# Design review: a minibinder against a rubredoxin-like protein

The target was a rubredoxin-like domain-containing protein from Weeksellaceae, possibly a single domain of a longer chain. Its binding site consisted of short strands and loops mixing hydrophobic and acidic side chains, and it faced two helices of a 94-residue minibinder.

Target sequence: MKDYICRICGFNNYPDKYWENDLPSYIICPCCGCEAGNEDYTIGSAKEHRAIWFEKKELWFNLSLKPNNWDFSEQLRNIPEKYK

Starting binder: VPKDELRDGLRASRKEIYLTLKPYIETEKQKEDYLELMESANILSNSILSSPEENFDAQEVADLIVKKVESLKVDEYMKEVYIEVLRRHMRKLN

Predicted starting complex, target first:
């Protein structure tokens, strides 16, 4: 479950894992633009990227992948507790 | 090359390096070496991208990262793969 979840914004990337067996995939989150293994490699760096992401006018890095019924607050609930 | 193109090229190279090395990583020592390699190179890449410069020489960037990678005391095959993939991606940039 948590391997599919972007540590920054909570986007569920199922069936592709951002992290597998503690190895980062370097996949780019279509929502916040985080590269697994880069912006999310520490708790501190993840929080820093999230703060930058919150200030953006457009929250989706790749708009073509935005779900039709997307809810910002609901997605944030998916963020693993450690990374909040 | 523009900073955004450099960033995209570096990202594409890391993804290919991961996909190439993933089946090779079987032991805890290999996992430790892989993480040290990728984290060390990524720190340097992020430092380069944090510069106020908006245009870069992709070959000069590759040379800097390769020098760092060659200095690491980690699995030699992993370093060889890293360098080969990085240089190929940087050569594609104009």
């Amino acid at each position: 479950m948590k391997d599919y979840i972007c540590r920054i914004c909570g986007f569920n990337n199922y069936p592709d894992k951002y992290w597998e067996n503690d190895l980062p995939s370097y996949i780019i989150c279509p929502c916040c633009g985080c590269e697994a293994g880069n912006e999310d490699y520490t708790i501190g760096s993840a929080k820093e990227h999230r703060a930058i992401w919150f200030e953006k006018k457009e929250l989706w890095f790749n708009l073509s992948l935005k779900p039709n019924n997307w809810d910002f607050s609901e997605q944030l609930r998916n963020i693993p507790e450690k990374y909040k | 090359v523009p900073k955004d193109e450099l960033r995209d090229g570096l990202r594409a190279s890391r993804k290919e390096i991961y996909l190439t090395l993933k089946p090779y990583i079987e032991t805890e020592k290999q996992k430790e070496d892989y993480l040290e390699l990728m984290e060390s190179a990524n720190i340097l890449s992020n430092s380069i991208l944090s510069s106020p410069e908006e245009n870069f020489d992709a070959q000069e960037v590759a040379d800097l990262i390769v020098k760092k990678v060659e200095s690491l005391k980690v699995d030699e095959y992993m370093k060889e793969v890293y360098i080969e993939v990085l240089r190929r991606h940087m050569r594609k940039l104009n």

All structures and binding outcomes here were computed, not measured in a laboratory. Each step made one edit to the template, meaning the best design up to that point.

## Step 1: glutamate in place of Arg14

Arg14, on the binder's first helix, lay against target Tyr26 and formed a salt bridge with target Glu35. With glutamate there, the binder ended up with worse predicted binding. No reliable pose emerged, but repulsion from Glu35 was a plausible cause.

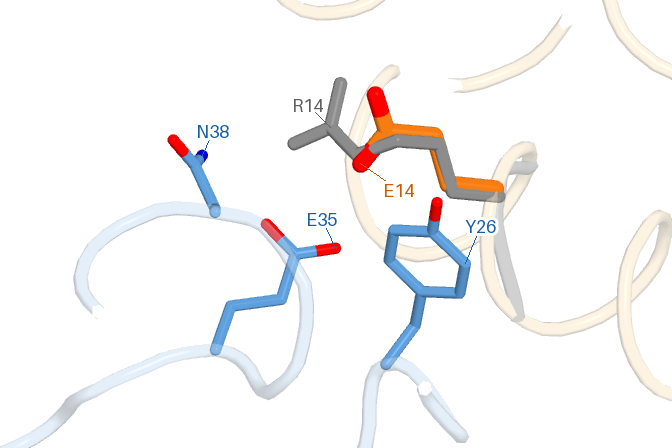
Glutamate (orange) in place of Arg14 (gray), laid onto the template's pose, with target Tyr26, Glu35 and Asn38 in blue. Here and below, any dashes link polar atoms that lie close in one sampled model; the text goes by what most predictions agree on, which may be fewer bonds.

## Step 2: arginine in place of Tyr18

Tyr18, also on the first helix, rested on target Pro24 and Ser25. Arginine was predicted to make a worse binder. The variant could not be placed with confidence; a flexible, charged chain may have been a poor substitute for a flat ring against proline.

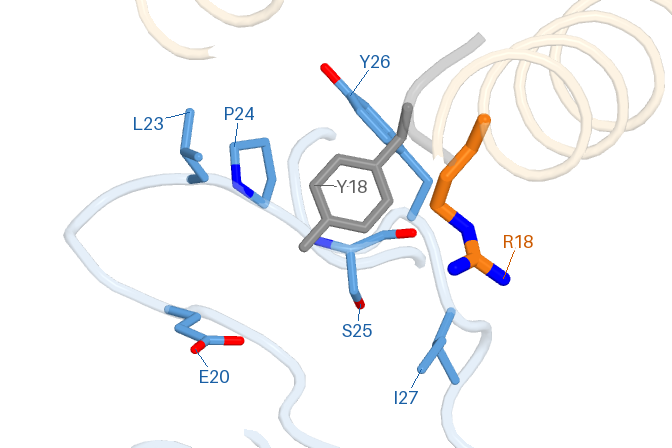
Arginine in place of Tyr18, with target Glu20 and Leu23 through Ile27.

## Step 3: histidine in place of Glu39

The binder's Glu39, on the second helix, had no consistent contact with the target. With histidine, the design was predicted to bind more tightly, and it became the template.

His39 packed against target Tyr41, and binder Leu35 reached target Pro24. Two salt bridges disappeared, from binder Arg11 to target Glu39 and from binder Lys31 to target Asp22. The added packing, and one less negative charge facing an acidic surface, probably outweighed them.

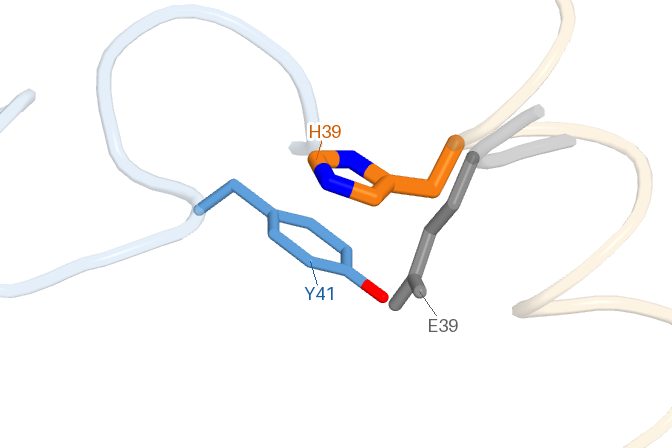
Histidine in place of binder Glu39, with target Tyr41.

## Step 4: glutamate in place of Lys15

Lys15, on the first helix, only grazed target Ser25 and Tyr26. The computed verdict on glutamate was unfavorable. Glu15 brushed the same residues and target Ile27, while binder Tyr34 gained a hydrogen bond to the backbone of target Pro24. These contacts did not explain the loss, though longer-range charge repulsion might.

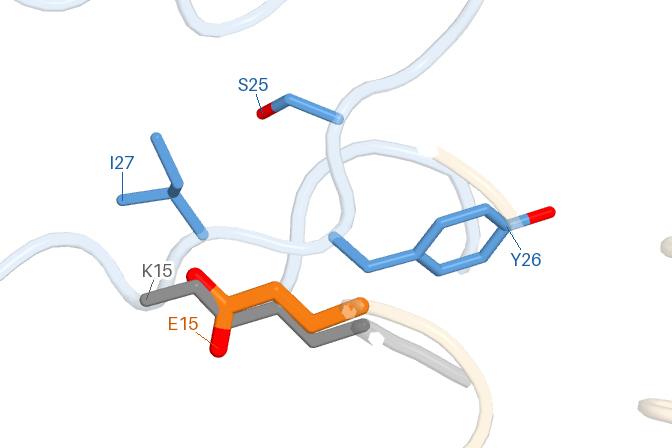
Glutamate in place of Lys15, with target Ser25, Tyr26 and Ile27.

## Step 5: valine in place of Tyr18

Binder Tyr18 still covered target Pro24 and Ser25. Against the template, valine lost heavily on predicted binding. It gave no dependable pose. Valine is short and branched and favors helices poorly, so it may have cost both reach and helix stability.

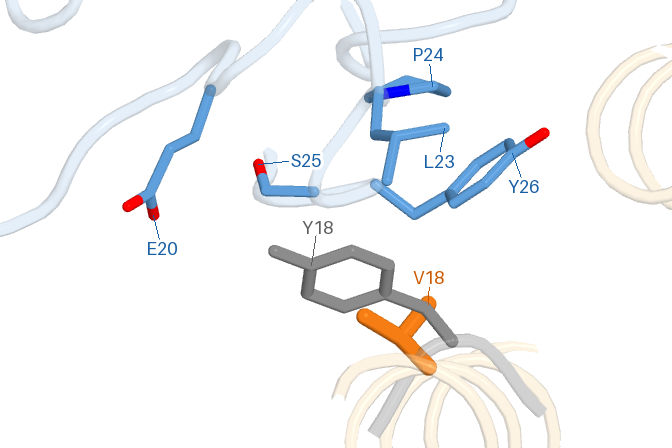
Valine in place of Tyr18, with target Glu20 and Leu23 through Tyr26.

## Step 6: phenylalanine in place of Tyr34

Tyr34, on the second helix, leaned on target Leu23. Phenylalanine was strongly favorable for predicted binding and was carried forward.

Phe34 touched target Tyr26 as well as Leu23. Binder Arg11 gained packing against target Glu35 and recovered its salt bridge with target Glu39, and binder Asn42 hydrogen-bonded to the backbone of target Gly37. Without a hydroxyl to bury, the ring probably settled more easily into this hydrophobic patch.

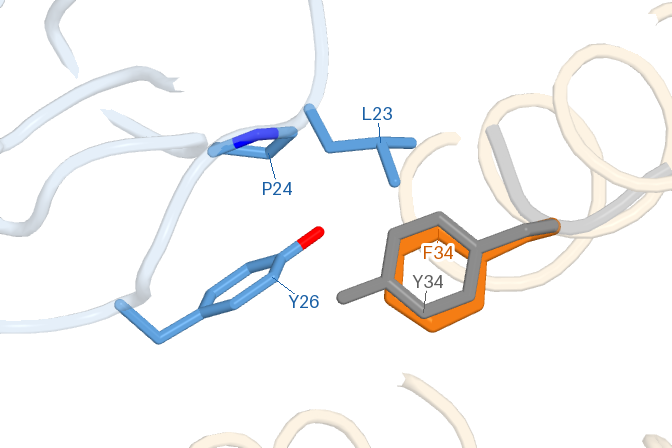
Phenylalanine in place of Tyr34, with target Leu23, Pro24 and Tyr26.

## Step 7: tyrosine in place of Asn46

Asn46, on the second helix, hydrogen-bonded to target Asn38. With tyrosine, modelled binding ended up far worse. Tyr46 bonded to target Glu35 and Asn38 and packed against the latter, but binder Arg11 lost its hold on Glu35 and on the backbone of target Gly33. The larger residue apparently gained its contacts at the arginine's expense.

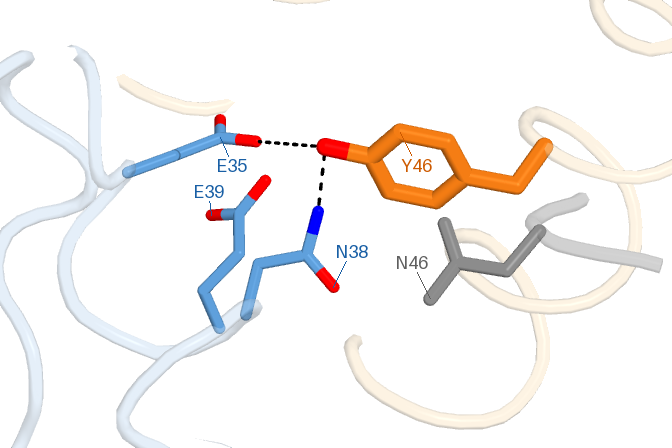
Tyrosine in place of Asn46, with target Glu35, Asn38 and Glu39.

## Step 8: aspartate in place of Lys15

In this template, binder Lys15 lay along target Tyr26 and Ile27. The prediction for aspartate was a much worse binder. Its pose was uncertain. As with glutamate, a negative charge probably suited the acidic target badly, and aspartate also lacks lysine's long stem for packing.

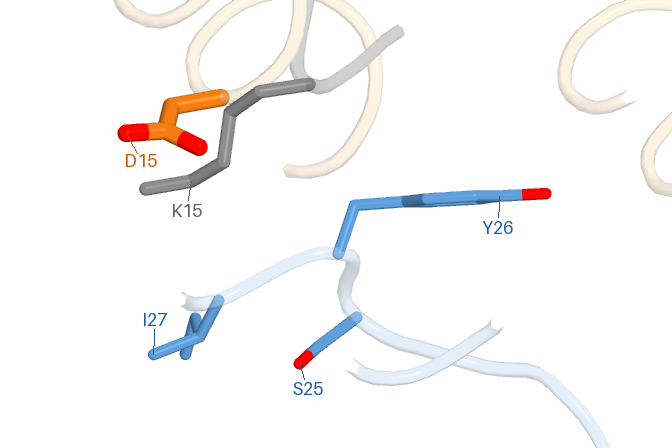
Aspartate in place of Lys15, with target Ser25, Tyr26 and Ile27.

## Step 9: methionine in place of His39

Binder His39 sat against target Tyr41. With methionine, the design was expected to bind far more loosely. Met39 also touched Tyr41, so the contacts alone did not account for the drop. The result suggested that histidine's ring or polarity mattered, beyond simply replacing an acid.

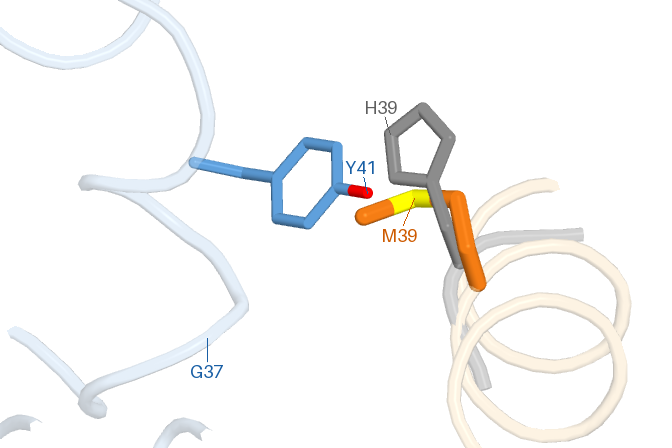
Methionine in place of His39, with target Gly37 and Tyr41.

## Step 10: serine in place of Met38

Met38, on the second helix, pressed against target Tyr26. For serine, the predicted binding verdict was strongly unfavorable. Ser38 hydrogen-bonded to Tyr26, which probably could not repay the loss of methionine's hydrophobic cover over the ring.

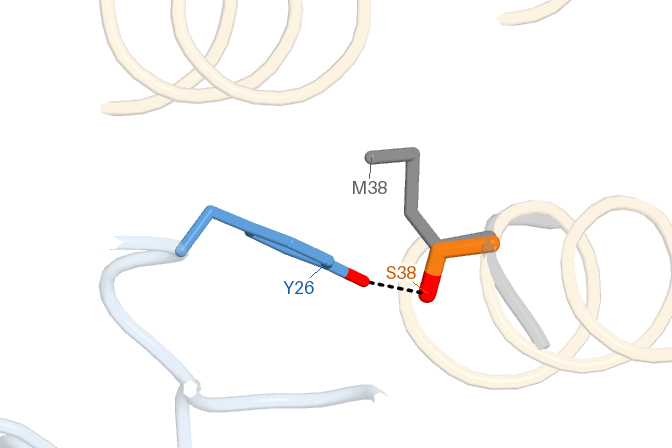
Serine in place of Met38, with target Tyr26.

## Step 11: glycine in place of Tyr18

Binder Tyr18 by now spanned target Pro24, Ser25 and Tyr26. Against the template, glycine lost on computed binding. Gly18 made no lasting contact with the target. Together with the arginine and valine results, this pointed to a need for a broad ring here.

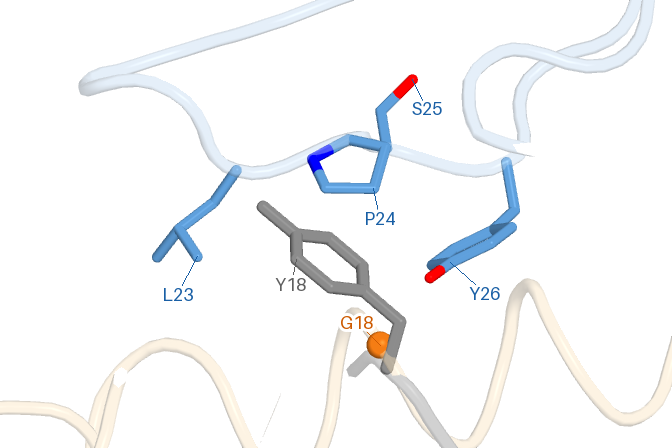
Glycine in place of Tyr18, with target Leu23 through Tyr26.

## Step 12: tryptophan in place of Met38

Binder Met38 again started in contact with target Tyr26. Tryptophan was highly unfavorable for modelled binding. No trustworthy pose was found, but the rigid ring may have been too bulky. Read alongside serine, it suggested a space suited to a medium-sized, flexible hydrophobic residue.

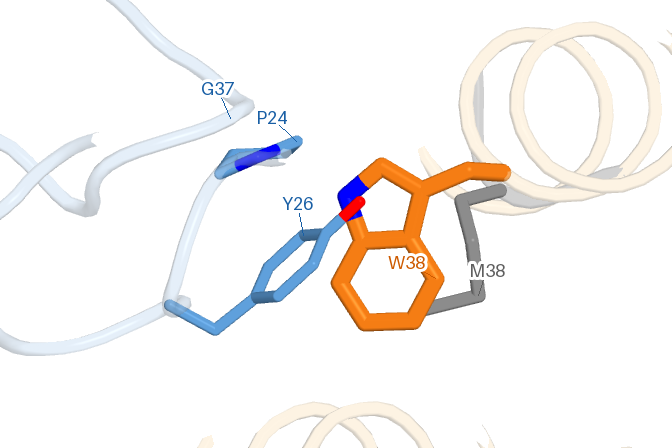
Tryptophan in place of Met38, laid onto the template's pose, with target Pro24, Tyr26 and Gly37.

## Step 13: asparagine in place of Arg14

Binder Arg14 still touched target Tyr26 and paired with target Glu35. With asparagine, the binder ended up binding better in the prediction, and it became the template.

Asn14 kept the Tyr26 contact and hydrogen-bonded to Glu35, while binder Lys15 gained a bond to the backbone of target Ser25. The salt bridges from binder Arg11 to target Glu35 and from binder Lys22 to target Glu20 were lost, as was the packing of binder Ile25 against target Leu23. A compact, neutral amide may have let the helix seat better while still donating a hydrogen bond to Glu35, which a charged glutamate could not do.

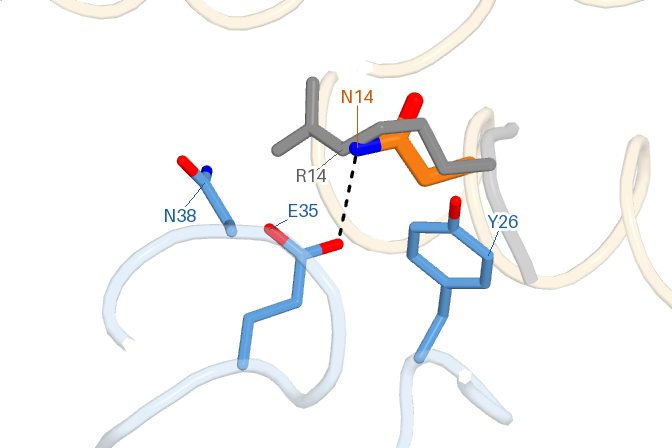
Asparagine in place of Arg14, with target Tyr26, Glu35 and Asn38.

## Step 14: phenylalanine in place of Asn14

Binder Asn14 engaged both Tyr26 and Glu35 of the target. Phenylalanine was computed to give a much poorer binder. Phe14 retained only Tyr26, and binder Lys15 lost its contacts with target Ser25 and Tyr26, although binder Asn42 gained a bond to the backbone of target Gly37. The position seemed to need a polar partner for Glu35.

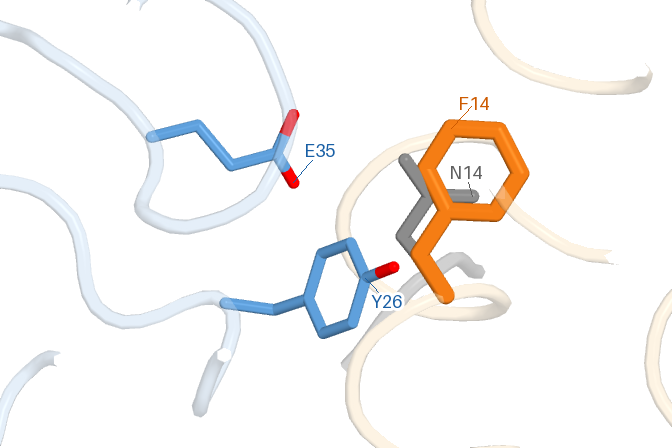
Phenylalanine in place of Asn14, with target Tyr26 and Glu35.

## Step 15: leucine in place of Arg11

Arg11, on the first helix, lay on target Ile28, bonded to the backbone of target Gly33 and formed a salt bridge with target Glu39. With leucine, the design was predicted to bind much more loosely.

Leu11 packed against target Ile28 and Glu35, and binder Asn14 also packed against Glu35, but binder Lys15 again lost target Ser25 and Tyr26. Hydrophobic contact apparently could not replace arginine's charge and hydrogen bonding.

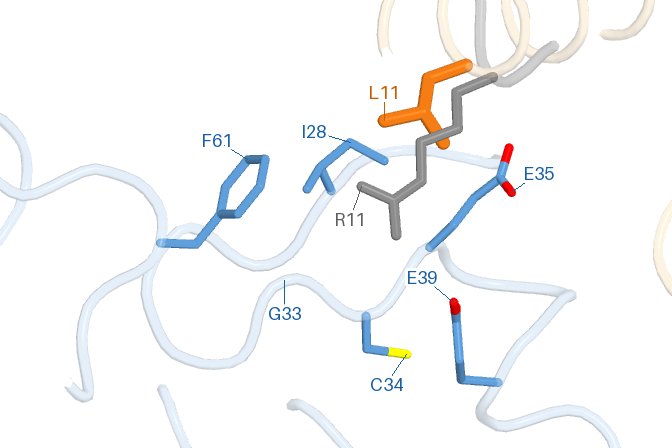
Leucine in place of Arg11, with target Ile28, Gly33, Glu35 and Glu39.

## Step 16: leucine in place of Phe56

Phe56, in a binder loop, had no stable contact with the target. The computed verdict on leucine was neutral, and the template stayed unchanged. Leu56 made no stable contact either, which probably explained the tie.

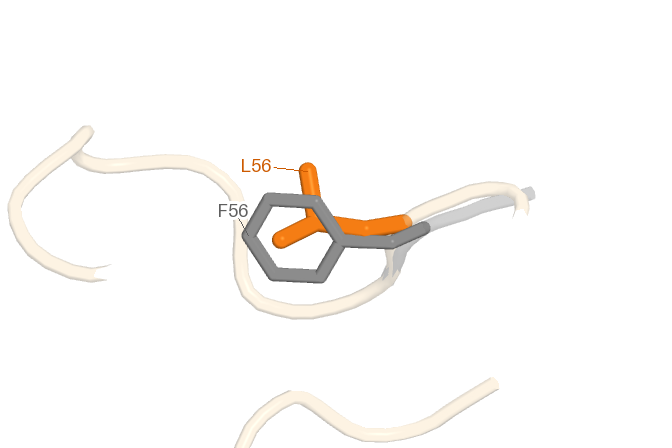
Leucine in place of Phe56, with no target residue near enough to be drawn.

## The resulting design

The best design carried histidine in place of Glu39, phenylalanine in place of Tyr34 and asparagine in place of Arg14. Its predicted binding was far better than that of the starting binder, and its interface was modelled with confidence.

Final binder: VPKDELRDGLRASNKEIYLTLKPYIETEKQKEDFLELMHSANILSNSILSSPEENFDAQEVADLIVKKVESLKVDEYMKEVYIEVLRRHMRKLN

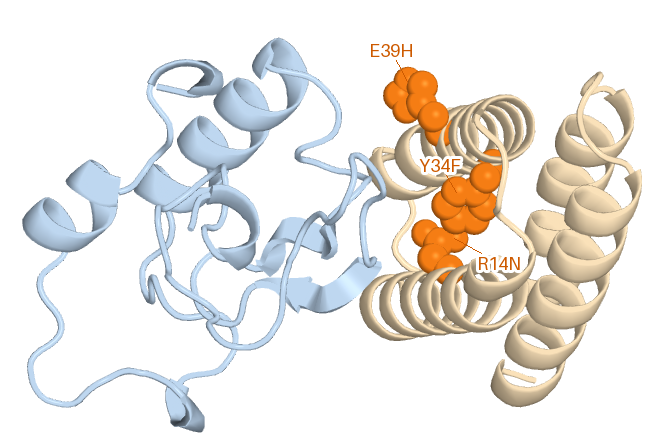
The final complex, with the target pale blue, the binder pale orange, and binder Asn14, Phe34 and His39 as orange spheres.

## What this target wants from a binder

The predictions favored close-fitting hydrophobic cover over target Leu23, Pro24 and Tyr26. On the binder, that meant an aromatic ring at 18, phenylalanine over tyrosine at 34, and methionine at 38, where serine and tryptophan both fared far worse. Histidine at binder position 39 was the best partner tried for target Tyr41.

On the first helix, they favored arginine at 11 for target Gly33 and Glu39, a small neutral hydrogen-bond donor at 14 for target Glu35, and lysine at 15 beside target Ser25. On the second, asparagine at 46 served target Asn38. Binder Lys31, Leu35 and Asn42 also made contact but were never varied.

The predictions argued against acids at binder positions 14, 15 and 39, purely hydrophobic residues at 11 and 14, and a bulky ring at 46. Salt bridges alone were a poor guide, since two of the edits that improved predicted binding gave some up.